The target was the endoribonuclease HigB.

Target sequence: MIKSFRHKGLKRFYSSGSTAGIQVDHAKKLRMQLAALDTAISVEDMDIPGFRLHPLKGKDKGRWSIWVNGNWRMTFEFRDGNAYILDYEDYH

Starting nanobody, numbered sequentially along the chain: QVQLQESGGGLVQPGGSLRLSCAASGTISSNNFMGWYRQAPGKERELVASIFPEDLTAYAESVEGRFTISRDNVKNTLYLQMNSLKPEDTAMYYCRDRAYQSWGQGTQVTVSS

A model of the two together, with the target as the first chain:
Amino acid sequence: MIKSFRHKGLKRFYSSGSTAGIQVDHAKKLRMQLAALDTAISVEDMDIPGFRLHPLKGKDKGRWSIWVNGNWRMTFEFRDGNAYILDYEDYH
Amino acid sequence: QVQLQESGGGLVQPGGSLRLSCAASGTISSNNFMGWYRQAPGKERELVASIFPEDLTAYAESVEGRFTISRDNVKNTLYLQMNSLKPEDTAMYYCRDRAYQSWGQGTQVTVSS
Repeated sequence: MIKSFRHKGLKRFYSSGSTAGIQVDHAKKLRMQLAALDTAISVEDMDIPGFRLHPLKGKDKGRWSIWVNGNWRMTFEFRDGNAYILDYEDYH
Repeated sequence: QVQLQESGGGLVQPGGSLRLSCAASGTISSNNFMGWYRQAPGKERELVASIFPEDLTAYAESVEGRFTISRDNVKNTLYLQMNSLKPEDTAMYYCRDRAYQSWGQGTQVTVSS
């Protein structure tokens, strides 16, 4: 289950469907990724074609990344069947 | 709580088609994340097709353009249309409903010349 967000626009999109805080052309991909995170019981459940799941390193060790579009990523921590501190980031 | 049963597998020639069905014993929500997995002998089970809320879909590269996932929420059934089948598609095929963490028993697909 998803438990917390860092990104407010992503949280609003998850909670209400409002696209005001995200790029509108990402909405379908983000909905797929949020649905997958909400039902994942292990991080390997996020290894879905097109998501490009990988662990982060350095200061972000313990976080995972999935590809949204272009340089954009959704990042999160995953433990005990739950996702925490979801972020939605432009990786330039 | 929700039981899933696959059907529609069989023996087909390369280039042939099959349609798999996955009947659910309970209601399938349009918000359920469901998928088709396959497992060939000696290999790990792999996700080949996914259906998400609002019927958004994703496919493994190896099947994209050949397989189509769909569902009928009135009949509580998930489908996999498999076209242009190849010997590499030979596997036991399973459906999964991630909302209920349910798996089916599997249906065998064999593609042989």

All structures and binding effects described here came from computation rather than measurement.

The swap p.Glu54Gly, in the nanobody's CDR2, caused a large decrease in predicted affinity. Glu54 had made only glancing contact with target Arg31, and with glycine the complex could no longer be modelled reliably. Glycine removed a negative charge near the arginine and probably loosened the loop, and either change may have mattered.

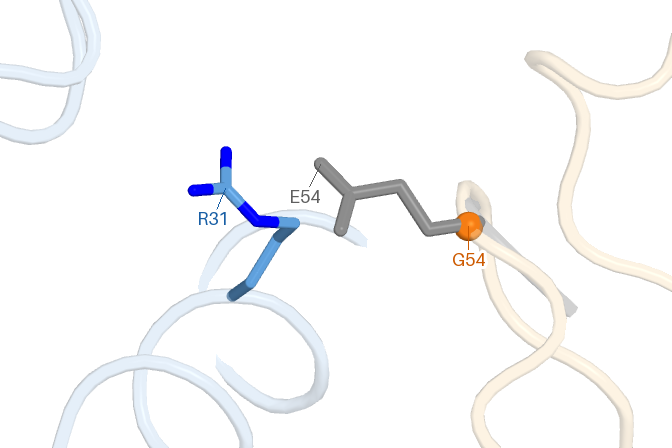
Swap p.Glu54Gly overlaid on the earlier pose near target Arg31, with the old side chain in gray, the new one in orange and target residues in blue. Only one of the repeated predictions is pictured each time, with dashes for its possible hydrogen bonds; the text follows the consensus of the predictions, so the two can differ.

With p.Ala58Met, also in CDR2, the variant underperformed the starting design in silico. Ala58 had just brushed target Met32 and Pro49, whereas the longer methionine lay against target Met32, Gly50 and Phe51. The added contact brought no benefit, perhaps because a long, flexible side chain was costly to accommodate here.

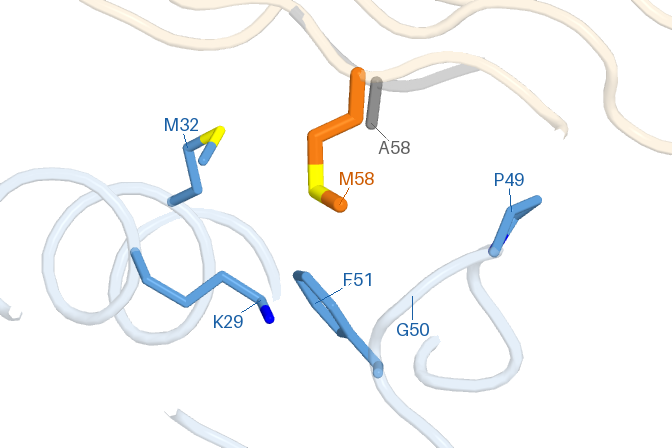
Swap p.Ala58Met beside target Lys29, Met32, Pro49, Gly50 and Phe51.

The CDR2 variant p.Phe52Leu was expected to be a much weaker binder. The ring of Phe52 had rested against target Met32 and Phe51, and the leucine variant had no dependable placement on the target. Leucine is hydrophobic but smaller and not flat, which suggested that this nonpolar patch needed the size or shape of an aromatic ring.

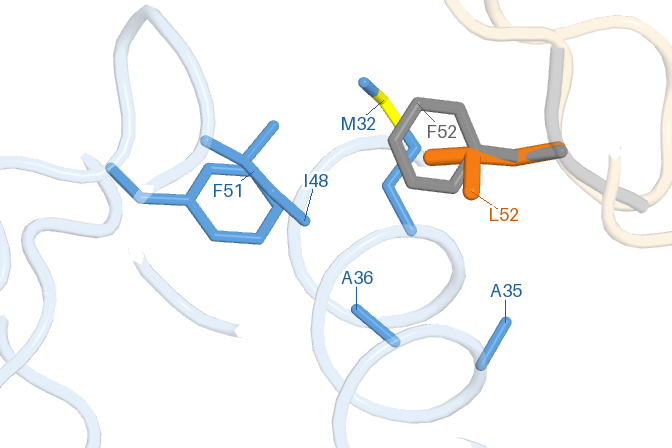
Swap p.Phe52Leu overlaid on the earlier pose, with target Met32, Ala35, Ala36, Ile48 and Phe51.

For p.Glu54Asn, the predicted effect was strongly negative. The light contact between Glu54 and target Arg31 again gave way to an uncertain complex. Asparagine is polar and less flexible in its backbone than glycine, so loop flexibility was an unlikely common cause. Both replacements lacked glutamate's charge and reach, pointing to an attraction to the arginine as the feature lost.

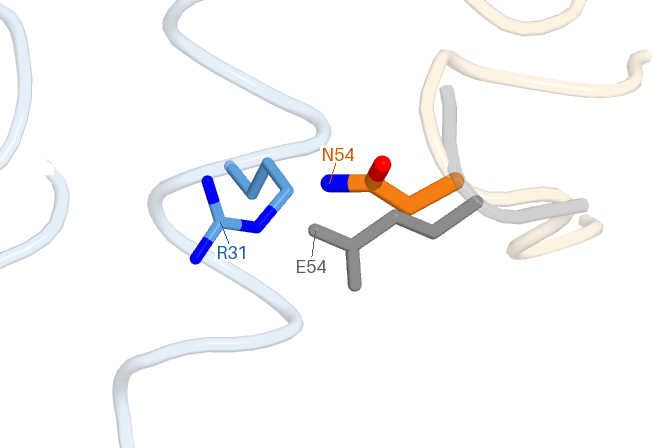
Swap p.Glu54Asn overlaid on the earlier pose near target Arg31.

Predicted affinity was essentially unchanged by p.Thr57Val in CDR2, and the starting design remained the current lead. Threonine and valine, which have nearly the same branched shape, both grazed target Met32. The threonine hydroxyl therefore appeared dispensable.

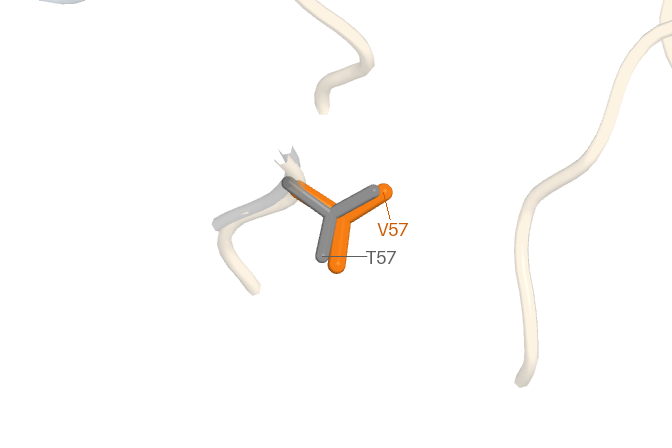
Swap p.Thr57Val, with no target residue close enough to be drawn.

The variant p.Ala58Thr outperformed the starting design in silico and became the current lead. Where alanine had only skimmed target Met32 and Pro49, threonine sat firmly against Met32. Methionine had also reached that residue and fared poorly, so the contact alone could not account for the gain. A compact, polar side chain seemed to suit the position better.

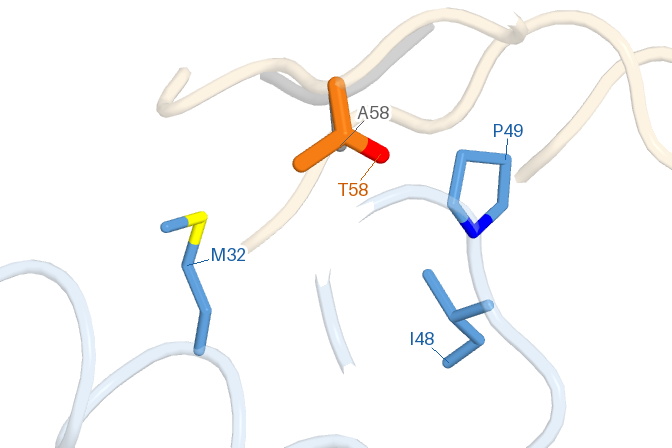
Swap p.Ala58Thr beside target Met32, Ile48 and Pro49.

Adding p.Ala99Asn in CDR3 increased predicted affinity, and this swap was carried forward with Thr58. Both alanine and asparagine made only marginal contact with target Thr39, so the contacts did not explain the improvement. An effect on the conformation of the loop was possible but not shown.

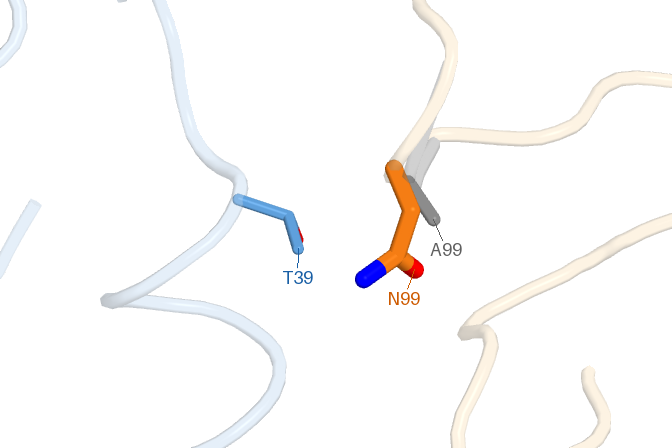
Swap p.Ala99Asn beside target Thr39.

The CDR3 swap p.Gln101Leu had a large negative predicted effect. Gln101 had formed a hydrogen bond to the backbone of target Thr39 while lying against target Ile41. Leucine kept the Ile41 contact, but the hydrogen bond disappeared. A nonpolar side chain cannot satisfy a backbone polar group, and that loss probably outweighed any advantage of placing leucine beside isoleucine.

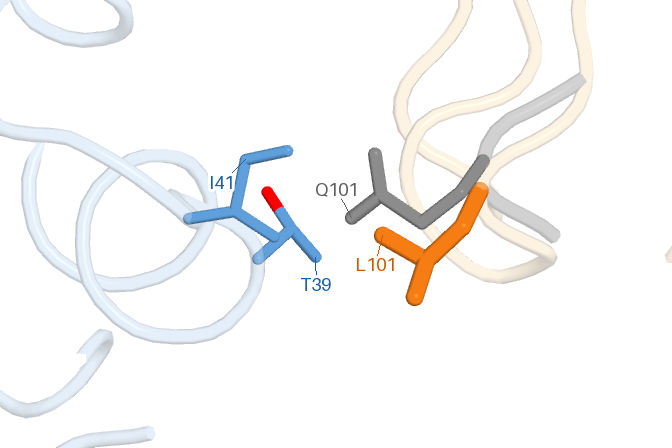
Swap p.Gln101Leu beside target Thr39 and Ile41.

Relative to the current lead, p.Thr57Ala was expected to be a weaker binder. The faint contact of Thr57 with target Met32 was lost, and alanine had no persistent partner on the target. Since valine had been tolerated, the position seemed to need some branched bulk, either to touch Met32 or to support the local backbone.

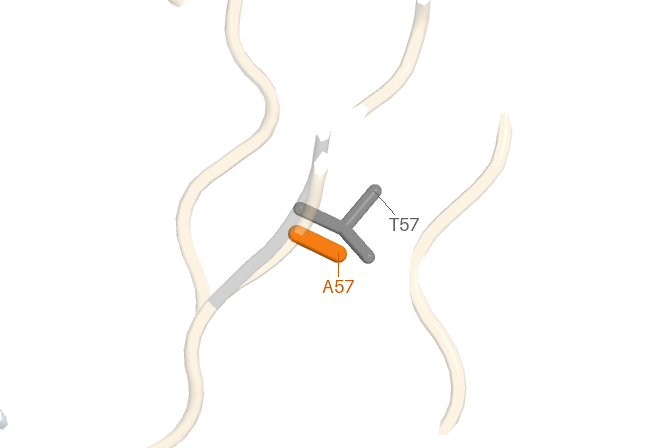
Swap p.Thr57Ala, with no target residue near enough to appear.

The variant p.Thr58Ser performed about as well in silico as the current lead, which kept its threonine. In the model of this lead, Thr58 made only light contact with target Met32, Ile48 and Pro49, and serine retained just the latter two. Touching Met32 thus seemed unnecessary at this position. The two favored residues shared a small size and a hydroxyl, although neither showed a hydrogen bond to the target.

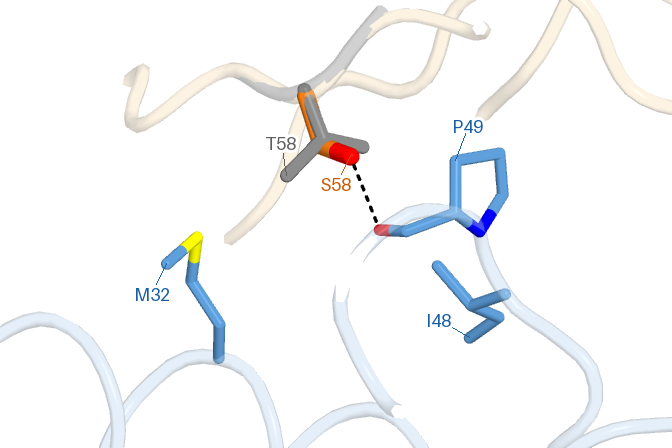
Swap p.Thr58Ser beside target Met32, Ile48 and Pro49.

Predicted affinity decreased with p.Gln101Glu. Glutamate preserved the contact with target Ile41, but it lost the hydrogen bond to the backbone of target Thr39 and brought a negative charge close to target Asp45. Although similar to glutamine in shape, it lacks the amide that can donate a hydrogen bond. The missing bond was the defect it shared with leucine, and charge repulsion may have contributed, though the contacts did not show why leucine had fared worse.

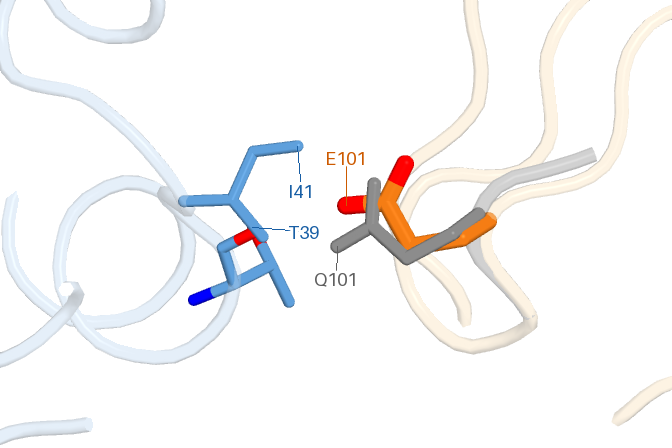
Swap p.Gln101Glu beside target Thr39 and Ile41.

In CDR3, p.Arg98Ile underperformed the current lead by a wide margin in silico. Arg98 had made hydrogen bonds to the backbone of target Ala36 and Asp45, formed another with target Thr39, and lain along Thr39 and Asp45. With isoleucine, no trustworthy binding arrangement emerged. A short hydrocarbon side chain offers neither the reach of arginine nor its several hydrogen-bond donors, so the swap probably removed an anchor.

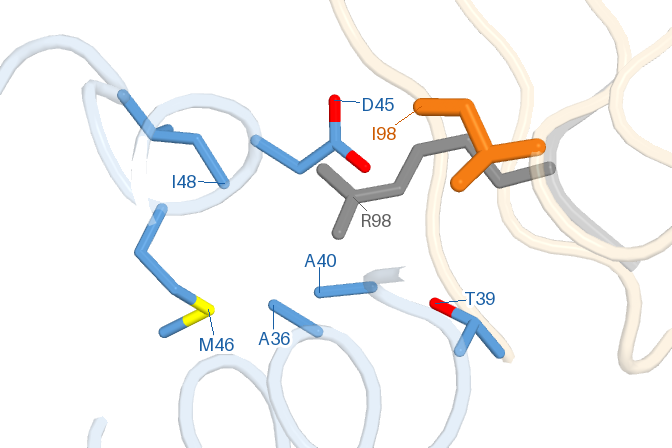
Swap p.Arg98Ile with target Ala36, Thr39, Ala40, Asp45, Met46 and Ile48.

The predicted effect of p.Phe33Met in CDR1 was positive, and the variant became the current lead, retaining Thr58 and Asn99. Phe33 had contacted target Ala36 and Ile48, while methionine rested on Ala36 alone. The gain therefore did not come from touching more of the target. A slimmer, more adaptable hydrophobic side chain may have fitted more easily against the helix carrying Ala36.

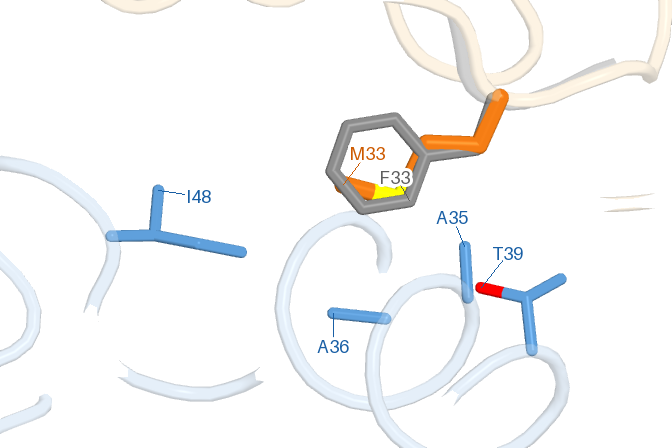
Swap p.Phe33Met beside target Ala35, Ala36, Thr39 and Ile48.

On this background, p.Arg98Trp sharply decreased predicted affinity. Tryptophan still lay against target Thr39 and Asp45, but it made none of arginine's hydrogen bonds. Elsewhere, binder Gln101 lost its bond to the backbone of target Thr39, and binder Met33 gained contact with target Ile48. Filling the space was evidently insufficient, and the effect on Gln101 suggested that Arg98 helped to hold CDR3 in place.

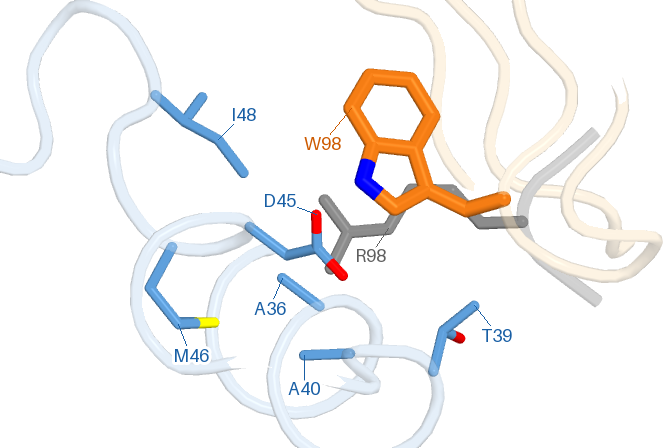
Swap p.Arg98Trp with target Ala36, Thr39, Ala40, Asp45, Met46 and Ile48.

A far weaker binder was also expected from p.Arg98Pro. Proline kept only a contact with target Thr39, without arginine's hydrogen bonds, and binder Gln101 again lost its bond to the Thr39 backbone. The rigid ring may have strained the loop, but the missing polar network offered a simpler explanation that also covered isoleucine and tryptophan.

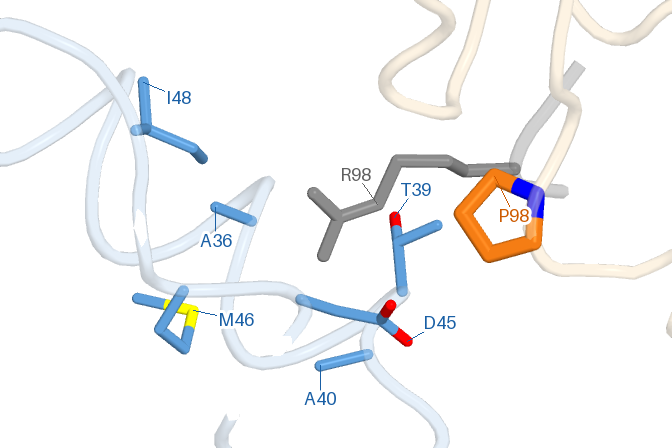
Swap p.Arg98Pro with target Ala36, Thr39, Ala40, Asp45, Met46 and Ile48.

The variant p.Phe52Met fell far short of the current lead in silico. In that lead, Phe52 nestled against target Met32, Ile48 and Phe51, whereas the methionine variant could not be positioned with confidence. Together with the leucine result, this implied that hydrophobicity was not enough and that the broad, rigid ring mattered. The same exchange had helped at binder position 33, showing how much its effect depended on the surroundings.

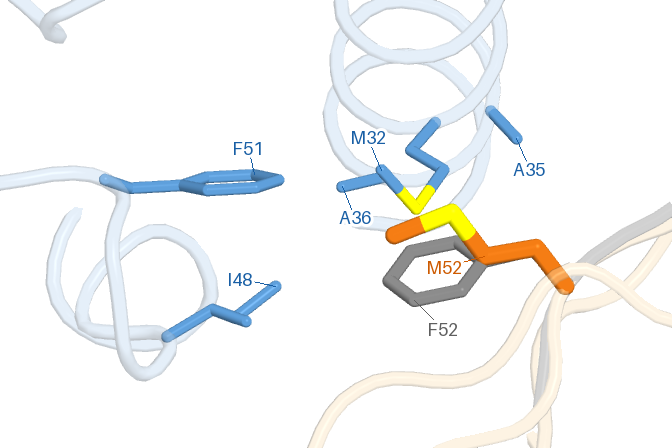
Swap p.Phe52Met overlaid on the earlier pose, with target Met32, Ala35, Ala36, Ile48 and Phe51.

With p.Arg98Thr, predicted affinity decreased steeply. Arginine's bonds to target Ala36, Thr39 and Asp45 were replaced by a complex too uncertain to interpret. Threonine can form hydrogen bonds, but its single hydroxyl sits close to the backbone and presumably could not span these partners.

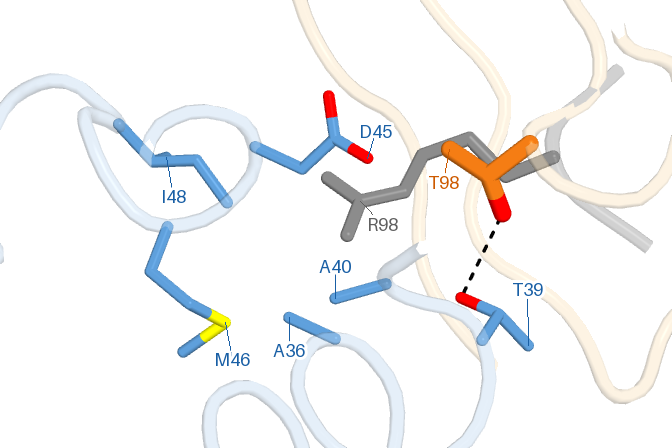
Swap p.Arg98Thr with target Ala36, Thr39, Ala40, Asp45, Met46 and Ile48.

The swap p.Arg98Leu had a markedly negative predicted effect. Leucine scarcely reached target Thr39 and formed none of arginine's hydrogen bonds. As with tryptophan, binder Met33 picked up contact with target Ile48 while binder Gln101 lost its bond to the Thr39 backbone. Extra nonpolar contact again appeared unable to compensate for the polar network.

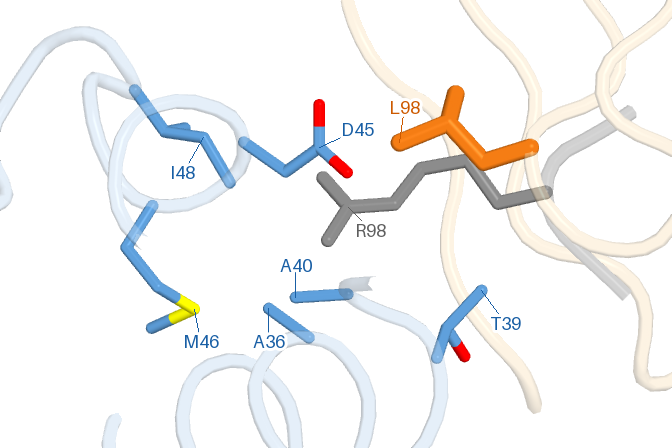
Swap p.Arg98Leu with target Ala36, Thr39, Ala40, Asp45, Met46 and Ile48.

The best design overall combined p.Phe33Met, p.Ala58Thr and p.Ala99Asn. It was expected to be a much stronger binder than the starting nanobody, and its interface was modelled with confidence. In that model, binder Glu54 formed a salt bridge with target Arg31, consistent with the earlier inference about its charge.

Final sequence: QVQLQESGGGLVQPGGSLRLSCAASGTISSNNMMGWYRQAPGKERELVASIFPEDLTTYAESVEGRFTISRDNVKNTLYLQMNSLKPEDTAMYYCRDRNYQSWGQGTQVTVSS

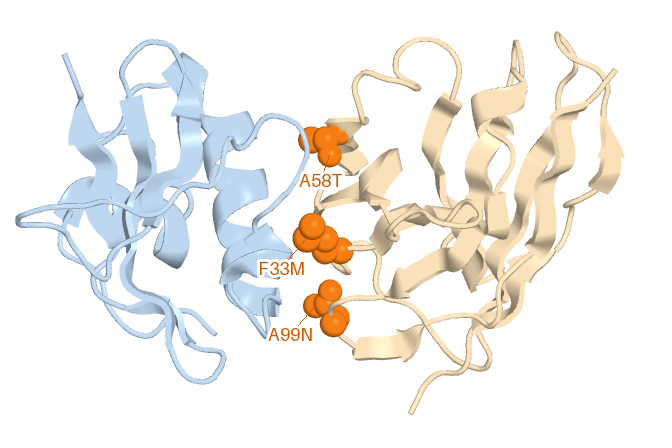
The final complex, with the target in pale blue, the binder in pale orange and the side chains that differ from the start as orange spheres.

Against HigB, the predictions favored a binder that paired a polar anchor with a well-fitted hydrophobic surface. The anchor was CDR3 Arg98, whose long side chain bonded to target Ala36, Thr39 and Asp45, supported by the neutral amide of binder Gln101 at the Thr39 backbone. In CDR2, the predictions favored an aromatic ring at position 52, against target Met32, Ile48 and Phe51, and a glutamate at position 54, facing target Arg31. Other binder residues contributed contacts but were never varied: Arg96 formed a salt bridge with target Asp45, framework Leu47 lay on target Ile48 and Pro49, Pro53 on target Ala35, and Leu56 on target Lys28 and Met32.

Around this core, the predicted preferences were methionine at binder position 33, a branched threonine or valine at 57, a small hydroxyl-bearing residue at 58 and asparagine at 99. The predictions argued against replacing Arg98, exchanging the Phe52 ring for a nonaromatic side chain, removing the charge at 54, trimming 57 to alanine, putting a long side chain at 58, or making 101 nonpolar or acidic.